# Reading a minibinder's interface with a cupredoxin-like domain

The target is a cupredoxin-like domain from Actinomycetota: MNLGLLARKPAGTDARANDVRVRVLDGYSPDTIRAQAGVPLRIVFRREESAPCSEQVVFPAFGRSATLPRDEDVAVDLLPSEPGVYEFTCRMGMLWGTLVVVPPREVPS

The starting design is a 78-residue minibinder: QRITFREVERRVEEKVREAIRESRTPEQMRENLLAKMEELLPVWQRFRRQGGTQAEFRELIRIAARAYRDFVERVRRQ

Predicted starting complex, target first:
């Protein structure tokens, strides 16, 4: 169990805790993503259309964007630090999704 | 000033018609359609501020997407 948990971080790692896949075809699916503050989040976009509006995804509150070539997985890595509701959008703001960052989970004693 | 979904829809349809008129190839249509939709950025912002929904915006995008697909199909048949 200890052998690779912390040492395994190659590019293209499999979907793990907080990895979220988003299909881009006539919008984002899912269009709402939940994350915990202080926990690294990887969002993997796969765009399955040629429509120009969705060629780019933007996370304004995080100063991040990515180009989404058709039929390719594109990862966006974030570390949301503050609870809140944030948007990600296409370049024209006509498509959007919501990133809901919740406080870190409190462990019952 | 309020703008209705029907008015926004009409503006999109007008821009789509302009893109069709100005395009001869699928690449031109893609570029022109993108540029025409970008001309409506103030309209997108206004409609969204008034409570325009994601479903309504998806419908607007579908108008443009259908027009693009129909254009490409028509050009390939000619």
């Amino acid at each position: 169990m200890n052998l690779g948990l912390l040492a395994r971080k190659p590019a293209g790692t499999d979907a793990r805790a907080n990895d979220v896949r988003v299909r881009v075809l006539d919008g984002y699916s899912p269009d709402t993503i939940r994350a915990q503050a202080g926990v690294p989040l990887r969002i993997v976009f796969r765009r399955e259309e040629s429509a120009p509006c969705s060629e780019q995804v933007v996370f304004p509150a995080f100063g991040r964007s990515a180009t989404l070539p058709r039929d390719e997985d594109v990862a966006v890595d974030l570390l949301p630090s503050e609870p809140g509701v944030y948007e990600f959008t296409c370049r024209m703001g006509m498509l959007w999704g919501t990133l809901v960052v919740v406080p870190p989970r409190e462990v019952p004693s | 000033q309020r703008i209705t979904f029907r008015e926004v829809e009409r503006r999109v349809e007008e821009k789509v018609r302009e893109a069709i008129r100005e395009s001869r190839t699928p690449e031109q249509m893609r570029e022109n359609l993108l540029a025409k939709m970008e001309e409506l950025l103030p309209v997108w912002q206004r409609f969204r501020r008034q409570g325009g929904t994601q479903a309504e915006f998806r419908e607007l995008i579908r108008i443009a997407a259908r027009a693009y697909r129909d254009f490409v199909e028509r050009v390939r048949r000619q």

All structures here are models, and every effect on binding is computed from them rather than measured.

The binder meets the target with helices 2 and 3. Its L34, M37, W44, F57 and I61 cover a nonpolar surface formed by target P52, M92, M94, L95 and W96, while its Q54 hydrogen-bonds to the target backbone. Binder R30, E38, R48 and R62 form salt bridges with target E55, R91, E87 and D26, respectively.

Each variant is compared with the parent sequence, meaning the best design so far. Mutations are always in the binder.

## 1. R48A

R48A, in helix 2, makes predicted binding far weaker. The arginine pairs with target E87 and lies against target W96. Alanine has neither the charge nor the reach for this, and the variant has no reliably modelled binding position.

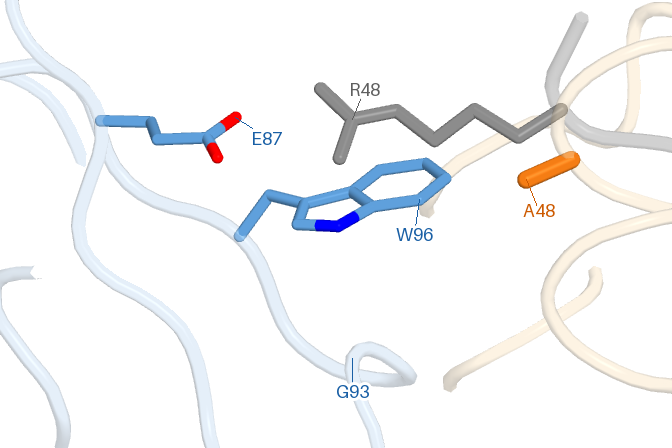
R48A near target E87 and W96, with the old side chain gray, the new one orange and target residues blue. Throughout, dashed lines are the polar contacts of just the one model drawn; a bond that most other predictions lack is treated as absent in the text.

## 2. E38Q

E38Q, in helix 2, leaves predicted binding about the same. Neutral glutamine gives up the salt bridge to target R91 but still touches target M92, suggesting that this charge pair adds little. The parent sequence stays.

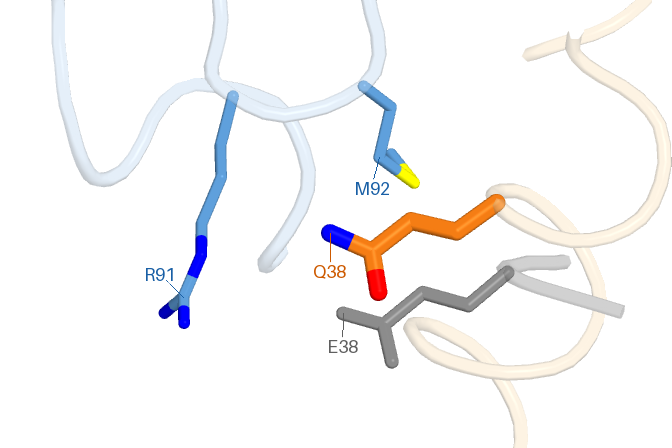
E38Q beside target R91 and M92.

## 3. E38H

E38H is also predicted to bind about as well as the parent sequence, and is not kept. Histidine only grazes target R91 and M92, while binder I61 gains contact with target C53. Again the salt bridge looks dispensable.

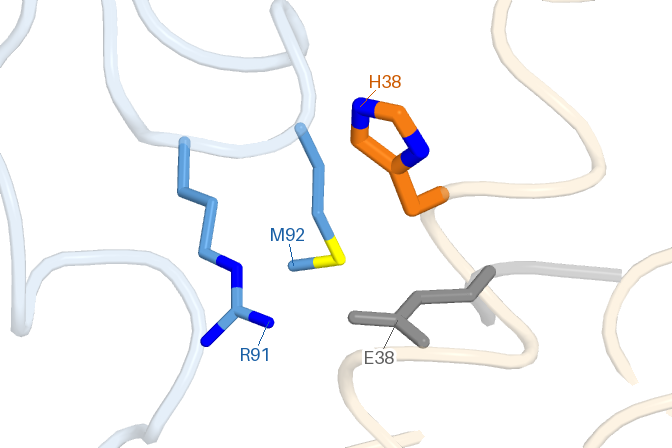
E38H beside target R91 and M92.

## 4. F57I

F57I, in helix 3, is a far poorer predicted binder. The phenylalanine ring rests against target M94 and W96. Smaller, branched isoleucine probably cannot cover the same surface, though the variant's placement is too uncertain to show this.

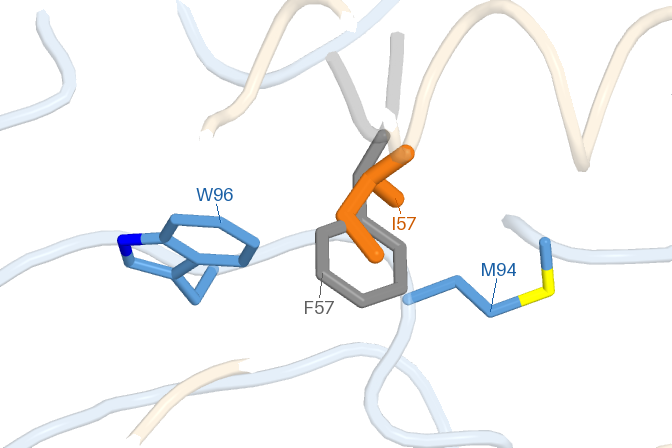
F57I with target M94 and W96.

## 5. Q54E

Q54E, in helix 3, is predicted to diminish binding greatly. Glutamine touches target W96 and hydrogen-bonds to its backbone. No dependable arrangement emerges for glutamate, which is similar in shape but charged and unable to donate a hydrogen bond. Either difference could be responsible.

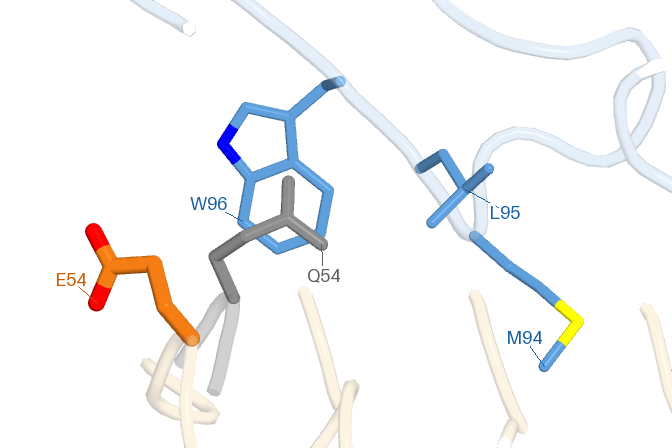
Q54E laid onto the parent's pose, with target M94, L95 and W96.

## 6. R48W

With R48W, predicted binding is much weaker. Tryptophan offers a broad ring but cannot replace the salt bridge to target E87. The complex is not modelled with confidence, but bulk alone appears insufficient here.

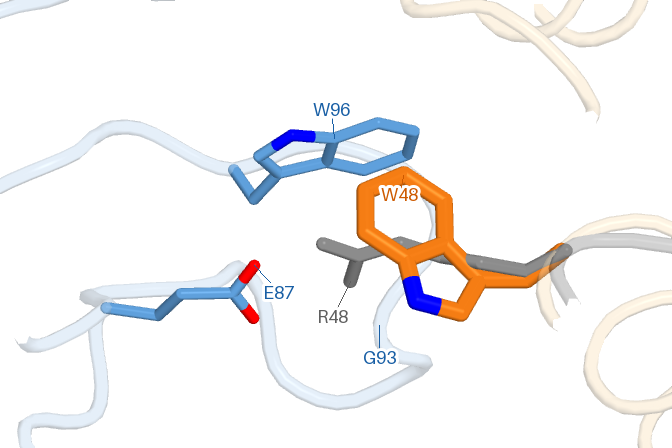
R48W laid onto the parent's pose, with target E87 and W96.

## 7. L60M

L60M, in helix 3, has little effect on predicted binding and is not retained. Both side chains merely brush target M94, which may explain the tolerance. Elsewhere, binder I61 reaches target C53, and binder Q54 loses its hydrogen bond to the backbone of target W96.

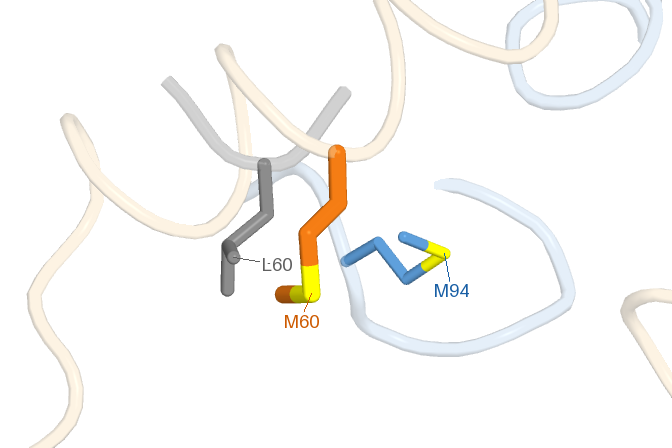
L60M next to target M94.

## 8. R48M

R48M is predicted to bind far more weakly. Methionine is long and flexible like arginine, yet the variant finds no convincing position on the target. This points to the missing positive charge opposite target E87.

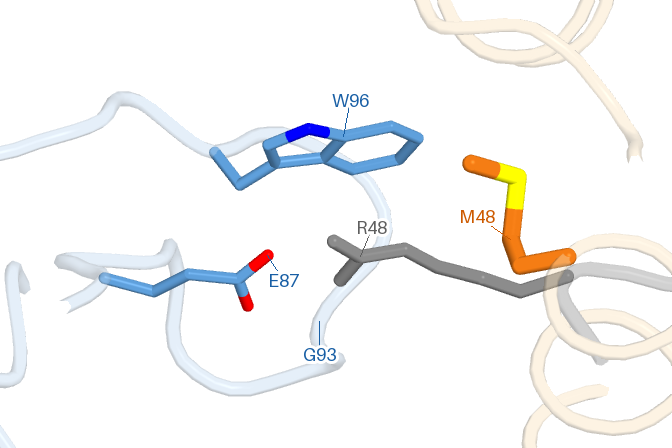
R48M overlaid on the parent's pose, with target E87 and W96.

## 9. F57L

F57L is a poorer predicted binder, though the drop is smaller than with isoleucine. Its contacts cannot be assigned reliably. Since both aliphatic replacements lose ground, target M94 and W96 seem to prefer a flat aromatic partner.

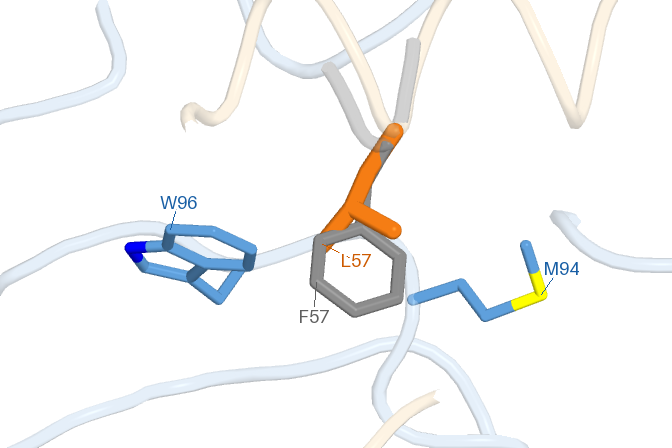
F57L with target M94 and W96.

## 10. R48S

R48S sharply diminishes predicted binding, and the binder's placement becomes uncertain. Serine is polar, but it is uncharged and probably too short to reach target E87 or W96 as arginine does.

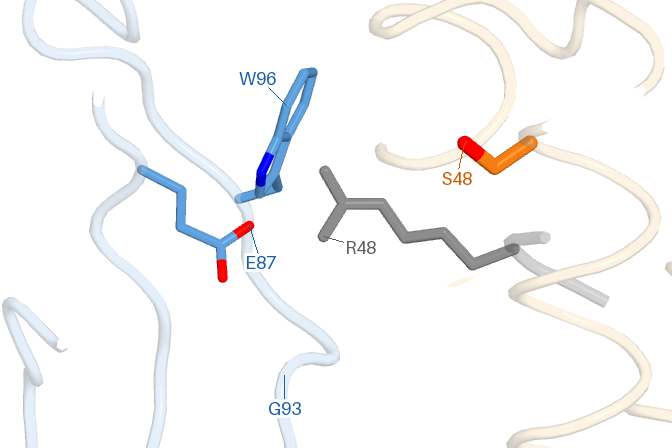
R48S near target E87 and W96.

## 11. L34I

Predicted binding is essentially unchanged by L34I, in helix 2. Leucine touches target P52 and M92, whereas isoleucine keeps only P52, so the lost contact appears minor. The parent sequence retains leucine.

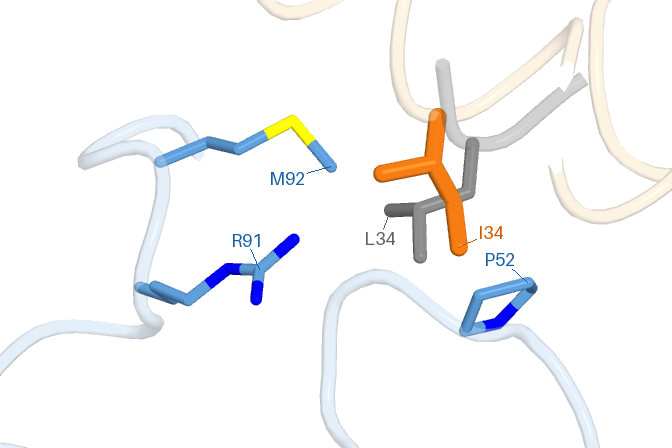
L34I with target P52, R91 and M92.

## 12. R48F

R48F gives a much poorer predicted binder, with no trustworthy model of the complex. A phenyl ring might suit target W96, but like the other neutral replacements it offers target E87 no countercharge.

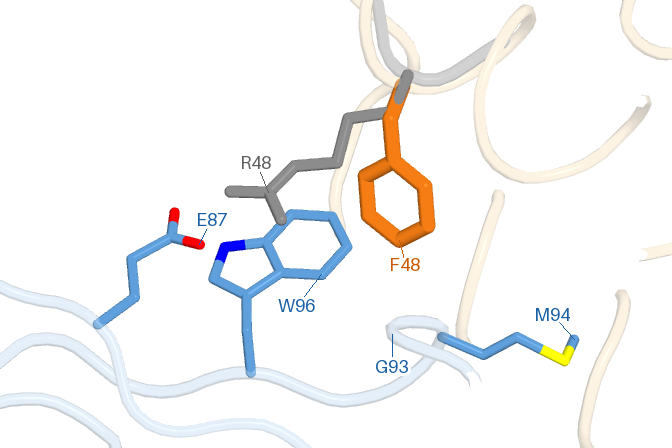
R48F overlaid on the parent's pose, with target E87, M94 and W96.

## 13. W44F

W44F, in helix 2, is predicted to boost binding. The smaller ring keeps the contact with target M94, while binder I61 gains target C53 and binder Y68 gains target P52. Trimming the ring may let helix 3 settle closer to the target. W44F enters the parent sequence.

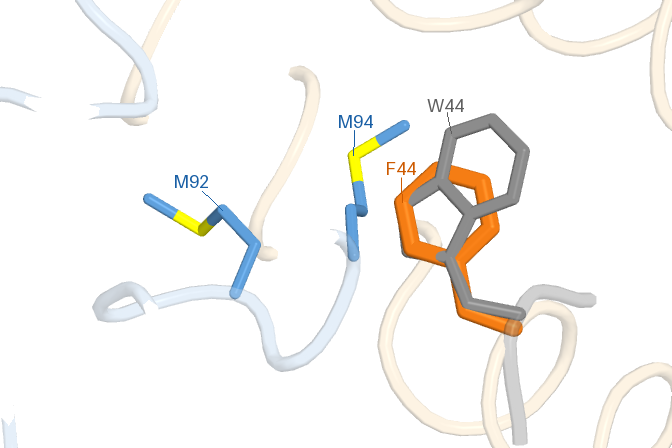
W44F beside target M92 and M94.

## 14. A64E

A64E, in helix 3, makes predicted binding stronger. Alanine has no consistent contact with the target, whereas glutamate extends to target P52. The gain plausibly comes from this added reach. A64E is carried forward with W44F.

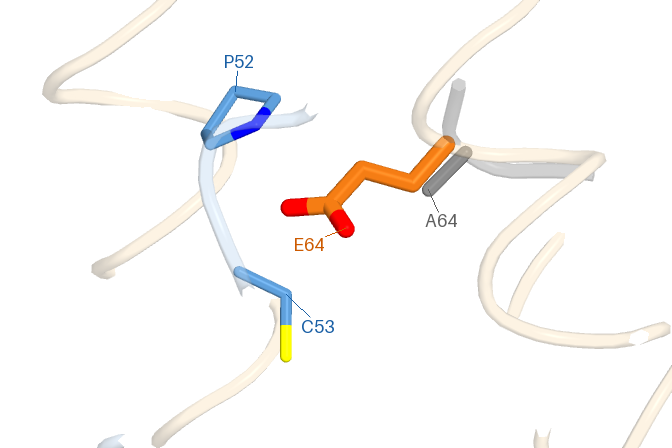
A64E beside target P52 and C53.

## 15. I61F

I61F, in helix 3, is predicted to bind more tightly. Isoleucine touches target C53, M94 and L95. Phenylalanine keeps these and adds target E49, A51 and S54, apparently filling space that was left open.

Neighbouring contacts shift too. Binder L34 and M37 gain target C53, and binder F44 gains target M92. Binder E64 and A65 part from target P52 and A51, respectively, and binder Q54 loses a hydrogen bond to the backbone of target M94. I61F joins the parent sequence.

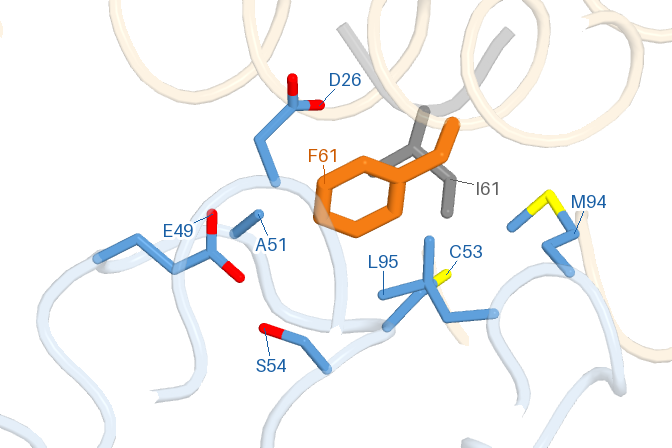
I61F among target E49, A51, C53, S54, M94 and L95.

## 16. R62P

Predicted binding is far weaker with R62P, in helix 3. Arginine forms a salt bridge with target D26, which proline hardly reaches. Proline also lacks the backbone NH that supports a helix, so distortion may add to the cost. Binder L34 and M37 lose target C53, and binder E38 separates from target R91. New polar links from binder R58 to target Y28 and D31 do not compensate.

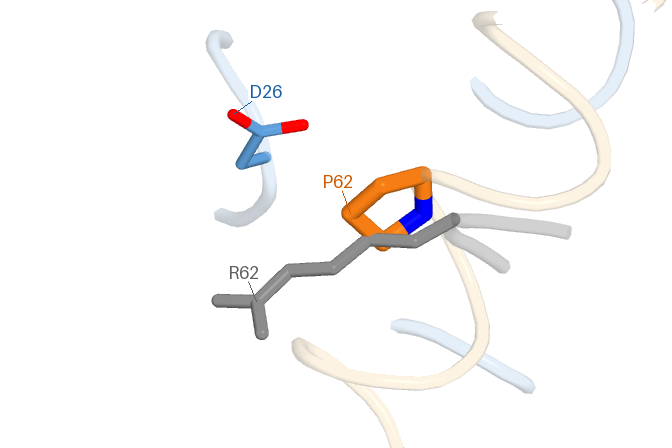
R62P next to target D26.

## 17. E64L

E64L is predicted to bind more weakly. In the current parent sequence, the glutamate lies against target C53 and hydrogen-bonds to its backbone. Leucine's side chain cannot make that bond, a likely cause of the decline, and meets target M94 instead. Binder L34 and M37 lose target C53 and binder F44 loses target M92, although binder R58 picks up target Y28 and D31.

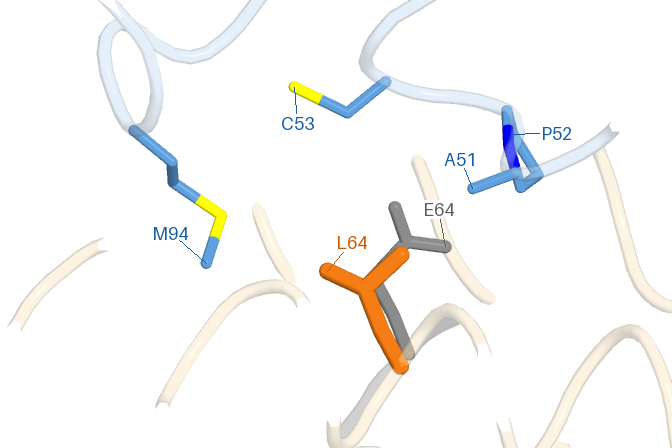
E64L with target P52, C53 and M94.

## 18. R48K

R48K leaves predicted binding about level and is not adopted. Lysine preserves both the salt bridge to target E87 and the contact with target W96. Elsewhere, binder L34 gains target R91 and binder F44 loses target M92. Set against the neutral replacements, this argues that the position needs a positive charge on a long side chain.

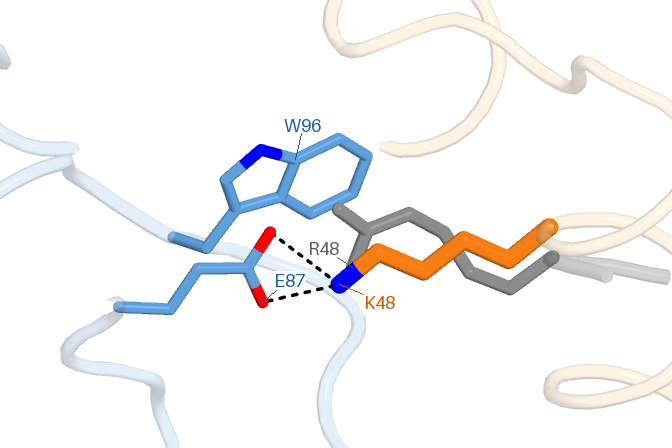
R48K with target E87 and W96.

## 19. E64F

E64F is a far poorer predicted binder. Like leucine, phenylalanine trades the hydrogen bond to target C53 for contact with target M94, and its greater bulk may be harder to accommodate. Binder L34 and F44 lose target C53 and M92, respectively, and binder E38 loses its salt bridge to target R91.

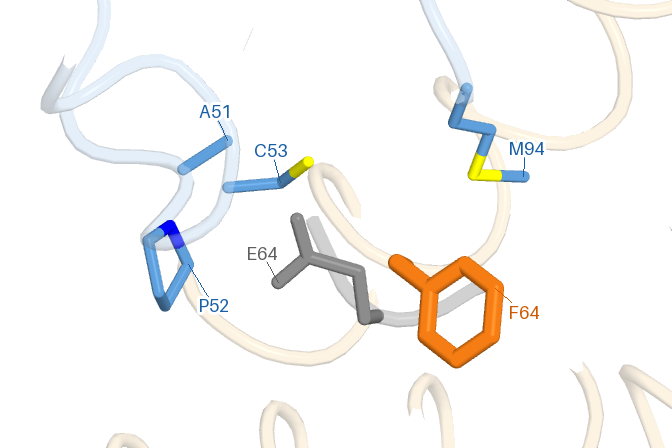
E64F with target P52, C53 and M94.

## The final design and what the target wants

The best design carries W44F, A64E and I61F: QRITFREVERRVEEKVREAIRESRTPEQMRENLLAKMEELLPVFQRFRRQGGTQAEFRELFRIEARAYRDFVERVRRQ

It is predicted to bind far more tightly than the starting design, and its interface is modelled with confidence.

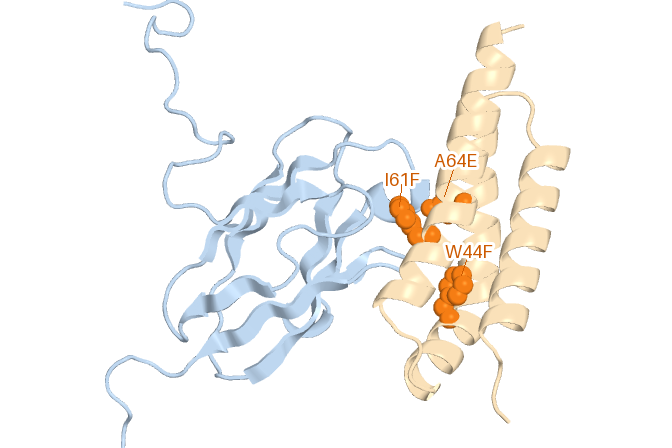
The final complex, with the target pale blue, the binder pale orange and the side chains changed by W44F, A64E and I61F as orange spheres.

The predictions favor an aromatic core over the target's methionine-rich loop. Binder F57 covers target M94 and W96, binder F61 spreads from target M94 and L95 to the region around C53, and binder F44 meets target M92 and M94. Size has to match the site: phenylalanine does better than smaller aliphatic residues at 57 and 61, and better than the larger tryptophan at 44.

Around this core, they favor a long, positive side chain at binder position 48 facing target E87, glutamine at 54 beside target W96, and glutamate at 64 for the backbone of target C53. Arginine at 62, opposite target D26, is worth keeping, although a proline substitution cannot separate the role of charge from that of helix shape. Binder positions 34, 38 and 60 tolerate the mutations tried, so a modelled contact, even a salt bridge, need not be important.

The changes predicted to be costly in the binder are neutral residues at 48, glutamate at 54, loss of the ring at 57, proline at 62 and large nonpolar side chains at 64.